# Reshaping a minibinder against a phage VRR-NUC protein

The target is a VRR-NUC endonuclease domain-containing protein from unclassified Caudoviricetes.

Target sequence: MATTPEGKVKAEVKKVLAQFGEHIDGFWPVPSGLGESHLDYVGCVDTPQGGRFFAIETKAPGKKPTPRQALRIENVKKAGGVVFVIDGTPKTDTVGQLFSWLKVVTSGGNS

Starting binder sequence: VDEEQLRAAKAIANLMDEEQLEGFLRFLERMERRYRGGTGARLRNPQLARAGAEFVRELIAYVREERRRAQ

Predicted structure:
């Protein structure tokens, strides 16, 4: 299948996850049909304080979550969950934010 | 068990449909085995391994109940 813009973002995410592979176990949830909102990845990263669950939603560059997706993501964040919305936009560098967070938490940081 | 992290993991699971929950359950079962089995770099701290296994077992129970309700 030809690489889509979102597929390129997913490839960047996979490269970041691989750099922390000894610390992460995760899976890519199967899309549910004409699914509106779904997570692209769920992982658990080992930290000195224990395992920490996180989720990733990828978007093509410049795309935003729908209002429904944004509400669902906010609900996870309110519960204390970590969710990254990654779109590959250089200005916001959301891929870099994922990398930095993983580096911090695997090195004993608490964020 | 870290209740904040357990609540957060449950919130993530609540975003999933039945098929995604099945995948999540298989993933959690794999994690529990890794924490319980005591191999690899992840498990060099026995206290963290025990806490991780307990956390994952509670989450497995939650996901199994959600799957029953979704059916």
């Amino acid at each position: 299948m030809a690489t889509t813009p979102e597929g390129k973002v997913k490839a960047e995410v996979k490269k970041v996850l691989a750099q922390f592979g000894e610390h992460i176990d995760g899976f890519w949830p199967v899309p549910s049909g004409l699914g509106e909102s779904h997570l692209d990845y769920v992982g658990c990263v080992d930290t000195p304080q224990g395992g920490r669950f996180f989720a990733i939603e990828t978007k093509a560059p410049g795309k935003k979550p729908t209002p429904r997706q944004a509400l669902r993501i906010e609900n996870v964040k309110k519960a204390g969950g970590v969710v990254f919305v990654i779109d590959g936009t250089p200005k916001t560098d959301t891929v870099g934010q994922l990398f930095s967070w993983l580096k911090v938490v695997t090195s004993g940081g608490n964020s | 068990v870290d209740e904040e992290q357990l609540r957060a993991a449950k919130a993530i699971a609540n975003l999933m449909d039945e098929e995604q929950l099945e995948g999540f359950l298989r993933f959690l079962e794999r994690m529990e085995r890794r924490y319980r089995g005591g191999t690899g770099a992840r498990l060099r701290n026995p206290q963290l391994a025990r806490a991780g296994a307990e956390f994952v077992r509670e989450l497995i129970a939650y996901v199994r109940e959600e799957r029953r309700r979704a059916q």

All structures and binding effects described here are inferred by computation, not measured.

## Design 1

Problem: In the binder's first helix, Arg7 touches target Ala79 and hydrogen-bonds to its backbone, while Ala8 and Ala9 rest on target Gly80 and Phe53. What does Arg7→Lys + Ala8→Lys + Ala9→Gln do?

Solution: The change is computed to be unfavorable, so the starting binder remains the running best. No reliable pose emerges. Long polar side chains may fit poorly where alanines sat close to the target.

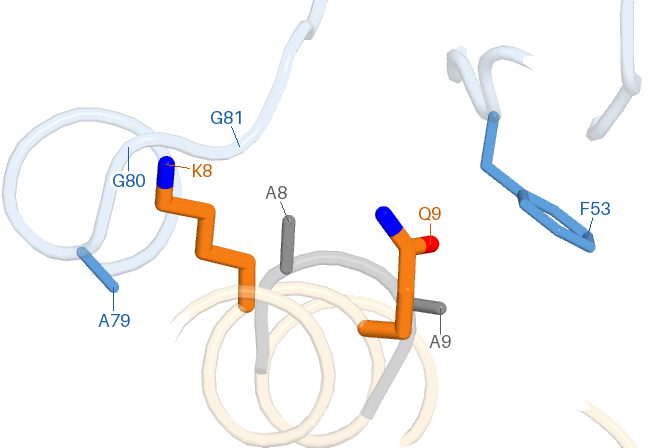
Ala8→Lys + Ala9→Gln near target Phe53 and Gly80, with old side chains gray, new ones orange and target residues blue. Each close-up shows one of several predicted models, with close polar atoms joined by dashes; the text goes by what most predictions agree on, which may be fewer bonds.

## Design 2

Problem: In the second helix, binder Glu19 grazes target Val30, and binder Phe27 lies across target strand residues Asp25, Gly26, Phe27, Gly43 and Phe53. How does Glu19→Lys + Phe27→His fare?

Solution: The pair is predicted to be harmless, but brings no gain and is not kept. Lys19 touches target Ser32. His27 leaves target Gly43 and Phe53 but hydrogen-bonds to Asp25, which may offset the lost packing.

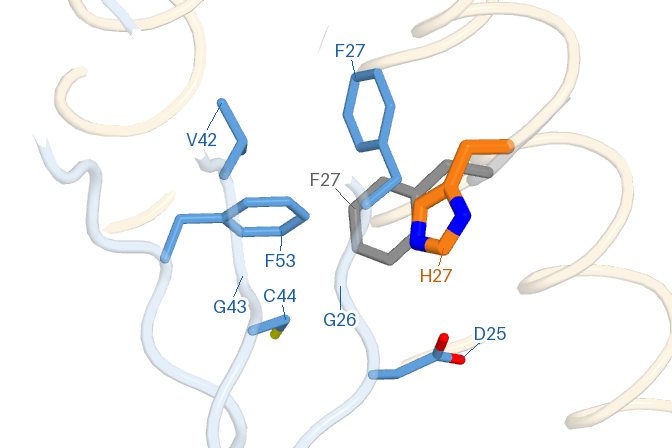
Binder Phe27→His beside target Asp25, Gly26, Phe27 and Phe53.

## Design 3

Problem: Binder Gln5 brushes target Arg52 and Phe53, while binder Phe27 covers the target's strands. What follows from Gln5→Phe + Phe27→Lys?

Solution: This design comes out far behind in the prediction, and its placement is uncertain. Burying lysine's charge on a partly nonpolar surface could be costly, though Phe5 may contribute.

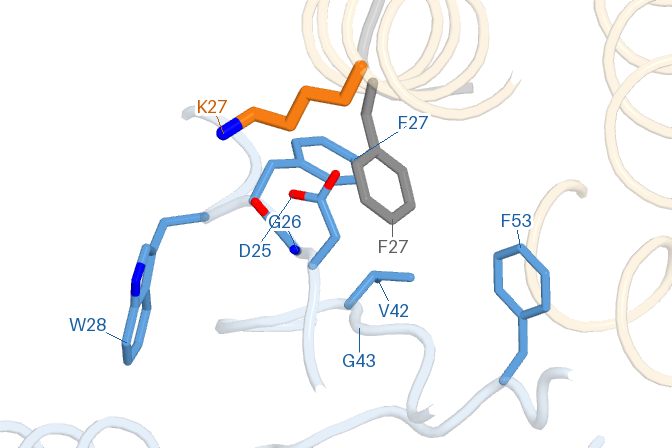
Binder Phe27→Lys, overlaid on the earlier pose, near target Asp25, Phe27 and Phe53.

## Design 4

Problem: Binder Leu15 leans on target Leu39, Arg72 and Val76, and binder Gly23 scarcely reaches target Phe27. What is the effect of Leu15→Ile + Gly23→Leu?

Solution: The replacements are predicted to be tolerated, and the running best stays. Ile15 keeps the same partners, and Leu23 meets target Phe27 and Pro29. Losses elsewhere, including binder Gln20's hydrogen bond to target Val30, may cancel the added packing.

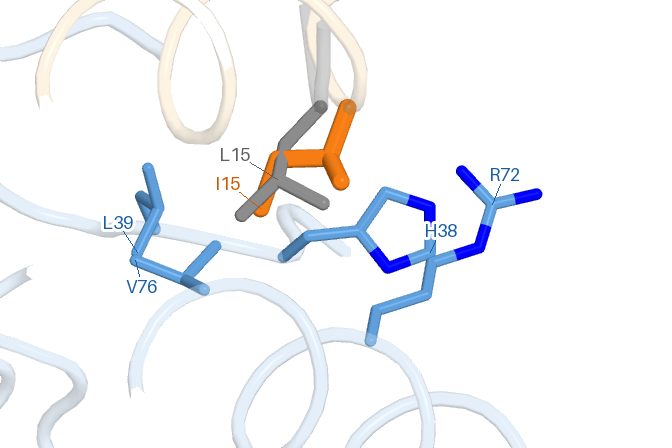
Leu15→Ile among target Leu39, Arg72 and Val76.

## Design 5

Problem: Binder loop residue Arg42 forms a salt bridge with target Asp46 and hydrogen-bonds to the target backbone at His23 and Cys44. Binder Phe27 sits on the strands. Where does Phe27→Gln + Arg42→Asn land?

Solution: It comes out behind in the prediction, with no dependable pose. Polar glutamine probably covers the strands less well than a ring does, but the two effects cannot be separated.

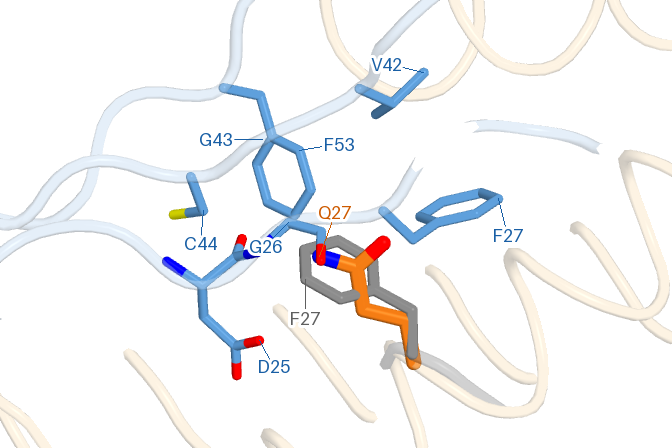
Binder Phe27→Gln facing target Asp25, Phe27 and Phe53.

## Design 6

Problem: Binder Ile12 and Phe24 both touch target Val42, and Phe24 also meets target Phe27 and Phe53. What happens with Ile12→Trp + Phe24→Asp?

Solution: The combination is predicted to be severely damaging, and its contacts cannot be assigned. Aspartate would put a charge against aromatic rings, and tryptophan may be too bulky.

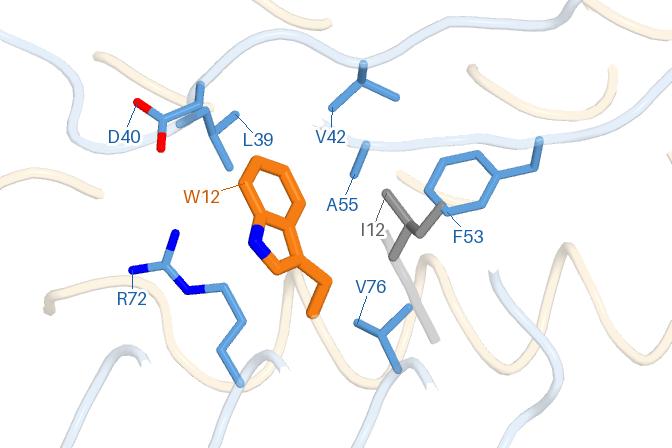
Ile12→Trp near target Leu39, Val42, Phe53 and Val76.

## Design 7

Problem: Binder Ile12 contacts target Val42, and Asp17, in a binder loop, hydrogen-bonds to target Ser32. How does Ile12→Lys + Asp17→Asn compare?

Solution: It is computed to be strongly unfavorable. Although no trustworthy pose is available, lysine's charge among nonpolar neighbors seems a likelier cause than the milder change to asparagine.

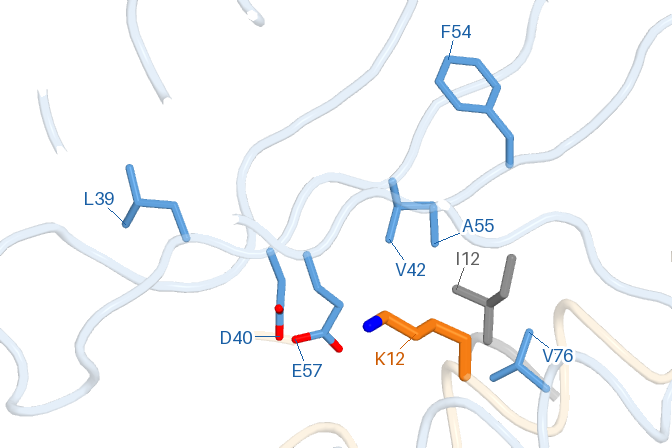
Ile12→Lys near target Leu39, Val42, Ala55 and Val76.

## Design 8

Problem: Binder Glu19 and Gly23 lightly touch target Val30 and Phe27, respectively, and binder Phe27 spans the strands. What comes of Glu19→Arg + Gly23→Leu + Phe27→His?

Solution: Together they are predicted to be harmful. Arg19 finds no steady partner, Leu23 reaches target Phe27 and Pro29, and His27 misses target Gly43 and Phe53. Binder Gln20 and Arg30 lose hydrogen bonds to the target backbone. Leu23 and His27 each appeared in a tolerated design, so small costs may be accumulating.

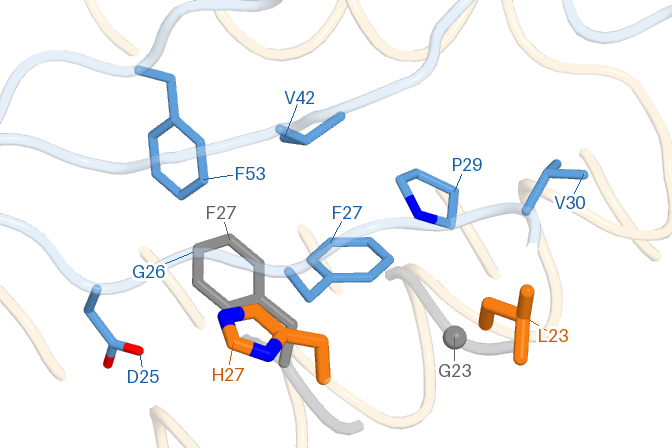
Binder Gly23→Leu + Phe27→His along target Asp25, Phe27 and Pro29.

## Design 9

Problem: Binder Ala8 rests on target Gly80. Binder Gln20 and Arg30 hydrogen-bond to the target backbone at Val30 and Gly26, and Arg30 pairs with target Asp25. What about Ala8→Tyr + Gln20→Phe + Arg30→Ser?

Solution: In the prediction it comes out far behind, without a settled pose. Tyrosine may crowd the target, while the other replacements probably give up polar contacts.

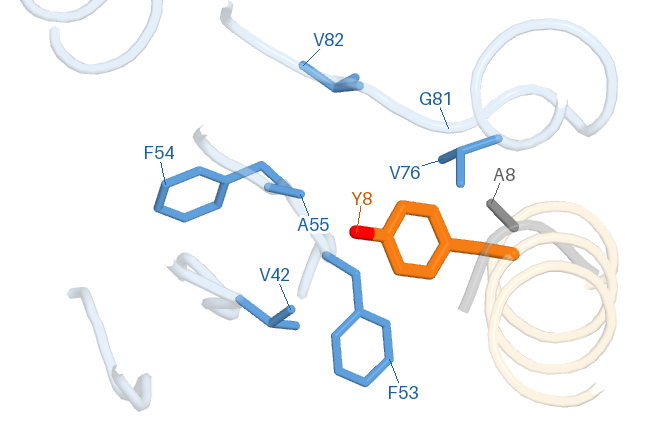
Ala8→Tyr near target Phe53, Val76 and Gly81.

## Design 10

Problem: Binder Arg42 pairs with target Asp46, and Leu48, in the binder's third helix, touches target Pro48. What does Arg42→Leu + Leu48→Val do?

Solution: The change is computed to be neutral and is not carried forward. Leu42 lies against target Asp46, Thr47 and Pro48, while Val48 only skims the surface. Binder Arg34 switches its salt bridge from target Asp25 to Asp46. These contacts may compensate for those of Arg42.

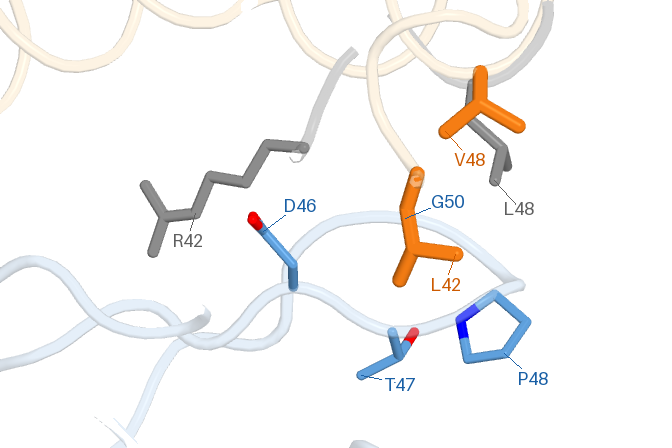
Arg42→Leu + Leu48→Val by target Asp46 and Pro48, with the old binder overlaid on the new pose.

## Design 11

Problem: Binder Arg30 and Arg42 form salt bridges with target Asp25 and Asp46, respectively. How does Arg30→Ile + Arg42→His fare?

Solution: The pair is predicted to be tolerated, leaving the running best unchanged. Ile30 makes no lasting contact, and His42 simply touches target Asp46. Neither salt bridge appears essential, perhaps because water competes for these charges.

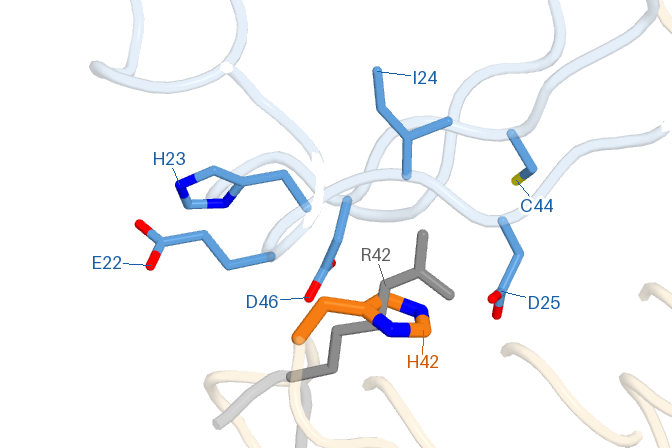
Arg42→His near target His23, Asp25 and Asp46.

## Design 12

Problem: Binder Met31 sits on target Asp25, Cys44 and Phe53, while binder Arg42 and Leu48 meet target Asp46 and Pro48. What results from Met31→Asn + Arg42→Ser + Leu48→Thr?

Solution: The set is computed to be unfavorable and gives no clear pose. Positions 42 and 48 have accepted other residues, so lost methionine packing is a plausible cause, though all three replacements shed nonpolar surface.

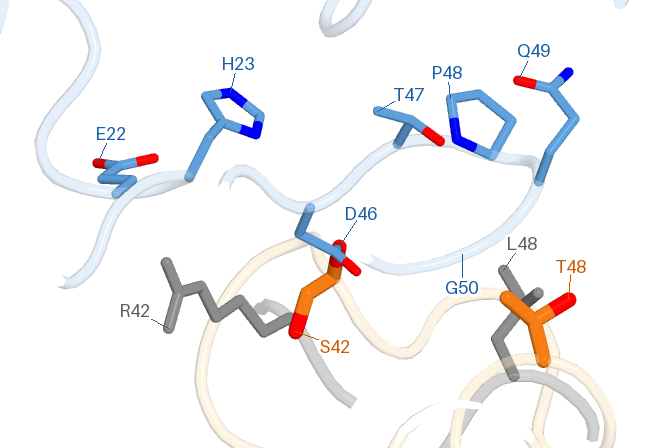
Arg42→Ser + Leu48→Thr near target His23, Asp46 and Pro48.

## Design 13

Problem: Binder Ile12 touches target Val42, binder Met16 touches target Phe27, and binder Phe27 covers the strands. What is the effect of Ile12→Phe + Met16→Phe + Phe27→Met?

Solution: This design comes out far ahead in the prediction and becomes the running best. Phe12 reaches target Leu39, Phe53, Phe54, Ala55 and Val76, and Phe16 meets target Phe27, Pro29 and Val42. Met27 keeps the old ring's partners and adds target Cys44, while binder Gln5 gains a hydrogen bond to the backbone of target Phe53. Fuller nonpolar packing likely explains the gain, though no single replacement can be credited.

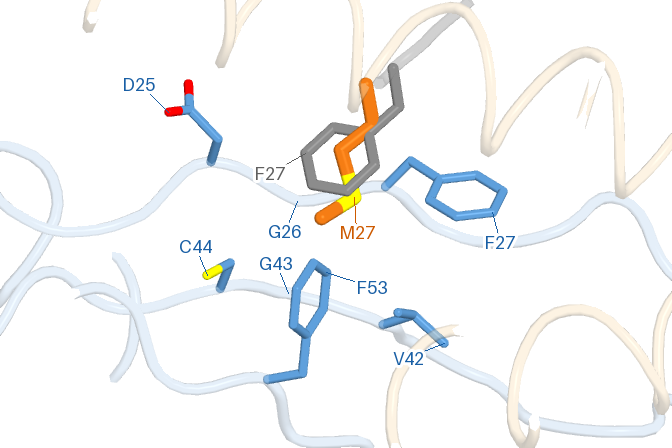
Binder Phe27→Met over target Asp25, Phe27, Cys44 and Phe53.

## Design 14

Problem: In the new running best, binder Glu19 rests on target Val30 and binder Leu28 on target Phe53. Where does Glu19→Ser + Leu28→Phe land?

Solution: It is predicted to be very harmful and is dropped. The pose is unresolved. Position 19 accepted lysine earlier, so crowding by the ring at 28 is a reasonable guess, though serine may matter too.

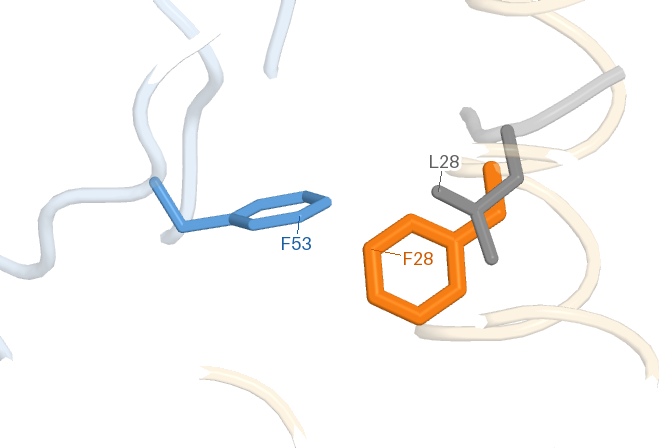
Leu28→Phe beside target Phe53.

## Design 15

Problem: Binder Ala8 now only grazes target Ala79, Gly80 and Gly81, and binder Ala9 touches target Phe53. What happens with Ala8→Val + Ala9→Val?

Solution: The valines are predicted to be helpful and join the running best. Val8 settles on target Gly80 and Gly81, and Val9 stays on target Phe53, where binder Gln5 now packs too. Some neighboring contacts lapse, but modest nonpolar bulk seems to suit this close approach.

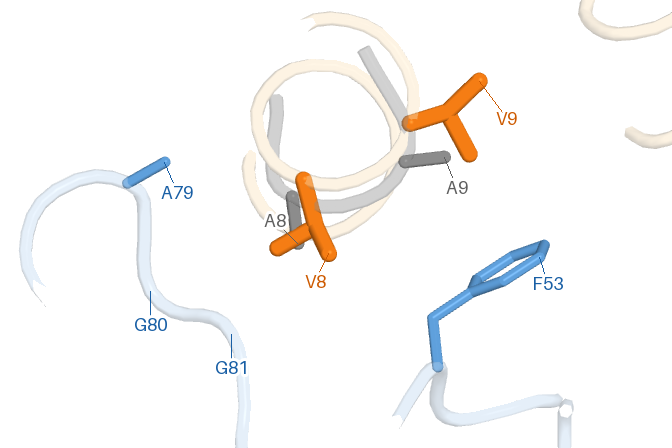
Ala8→Val + Ala9→Val against target Phe53, Gly80 and Gly81.

## Design 16

Problem: Binder Glu19 now scarcely reaches target Val30, and binder loop residue Arg44 has no steady target partner. How does Glu19→Arg + Arg44→Met compare?

Solution: The pair is computed to be favorable and is kept. Arg19 lies on target Val30, and Met44 on target Asp46 and Gly50. Binder Arg42 gains a salt bridge with target Glu22, and binder Leu43 meets target His23. A better-seated loop may be responsible. Arg19 also appeared in the unfavorable design 8, so its own contribution is unclear.

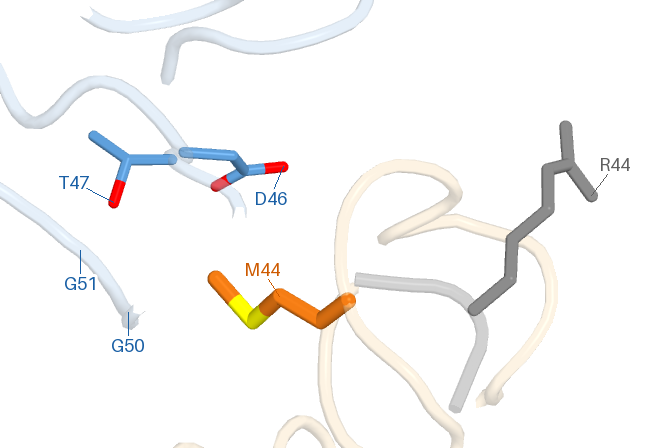
Arg44→Met near target Asp46 and Gly50, with the old binder overlaid on the new pose.

## The overall best

Design 16 is the overall best, far ahead of the start in the prediction. It carries Ala8→Val + Ala9→Val + Ile12→Phe + Met16→Phe + Glu19→Arg + Phe27→Met + Arg44→Met.

Final sequence: VDEEQLRVVKAFANLFDERQLEGFLRMLERMERRYRGGTGARLMNPQLARAGAEFVRELIAYVREERRRAQ

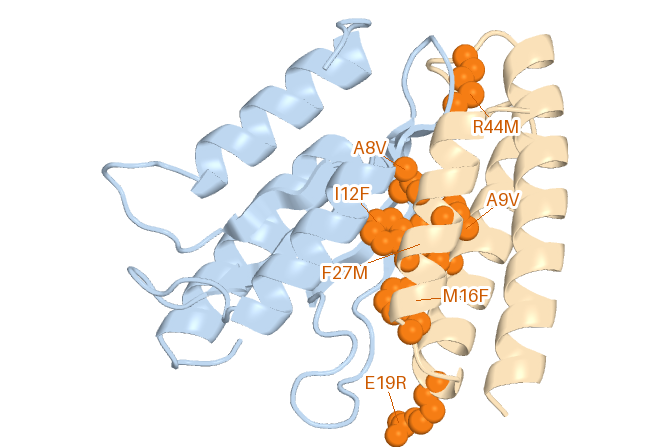
The final complex, with the target pale blue, the binder pale orange and side chains that differ from the start as orange spheres.

## What this target wants

The predictions favor broad nonpolar coverage of the target's strands around Phe27, Val42 and Phe53. The binder supplies it with phenylalanines at 12, 16 and 24, flexible methionines at 27 and 31, leucine at 28 and compact valines at 8 and 9.

Around that core, the favored design has binder Gln5 and Gln20 hydrogen-bonding to the target backbone, binder Arg34 pairing with target Asp25 and Asp46, and binder Arg19 and Met44 resting on target loops. Binder positions 15, 23, 30, 42 and 48 accept some variation.

The predictions disfavor designs with charge at binder positions 12, 24 or 27, amide side chains at 27 or 31, long or bulky residues at 8 and 9, or a ring at 28. Each of these warnings is inferred from replacements made in combination.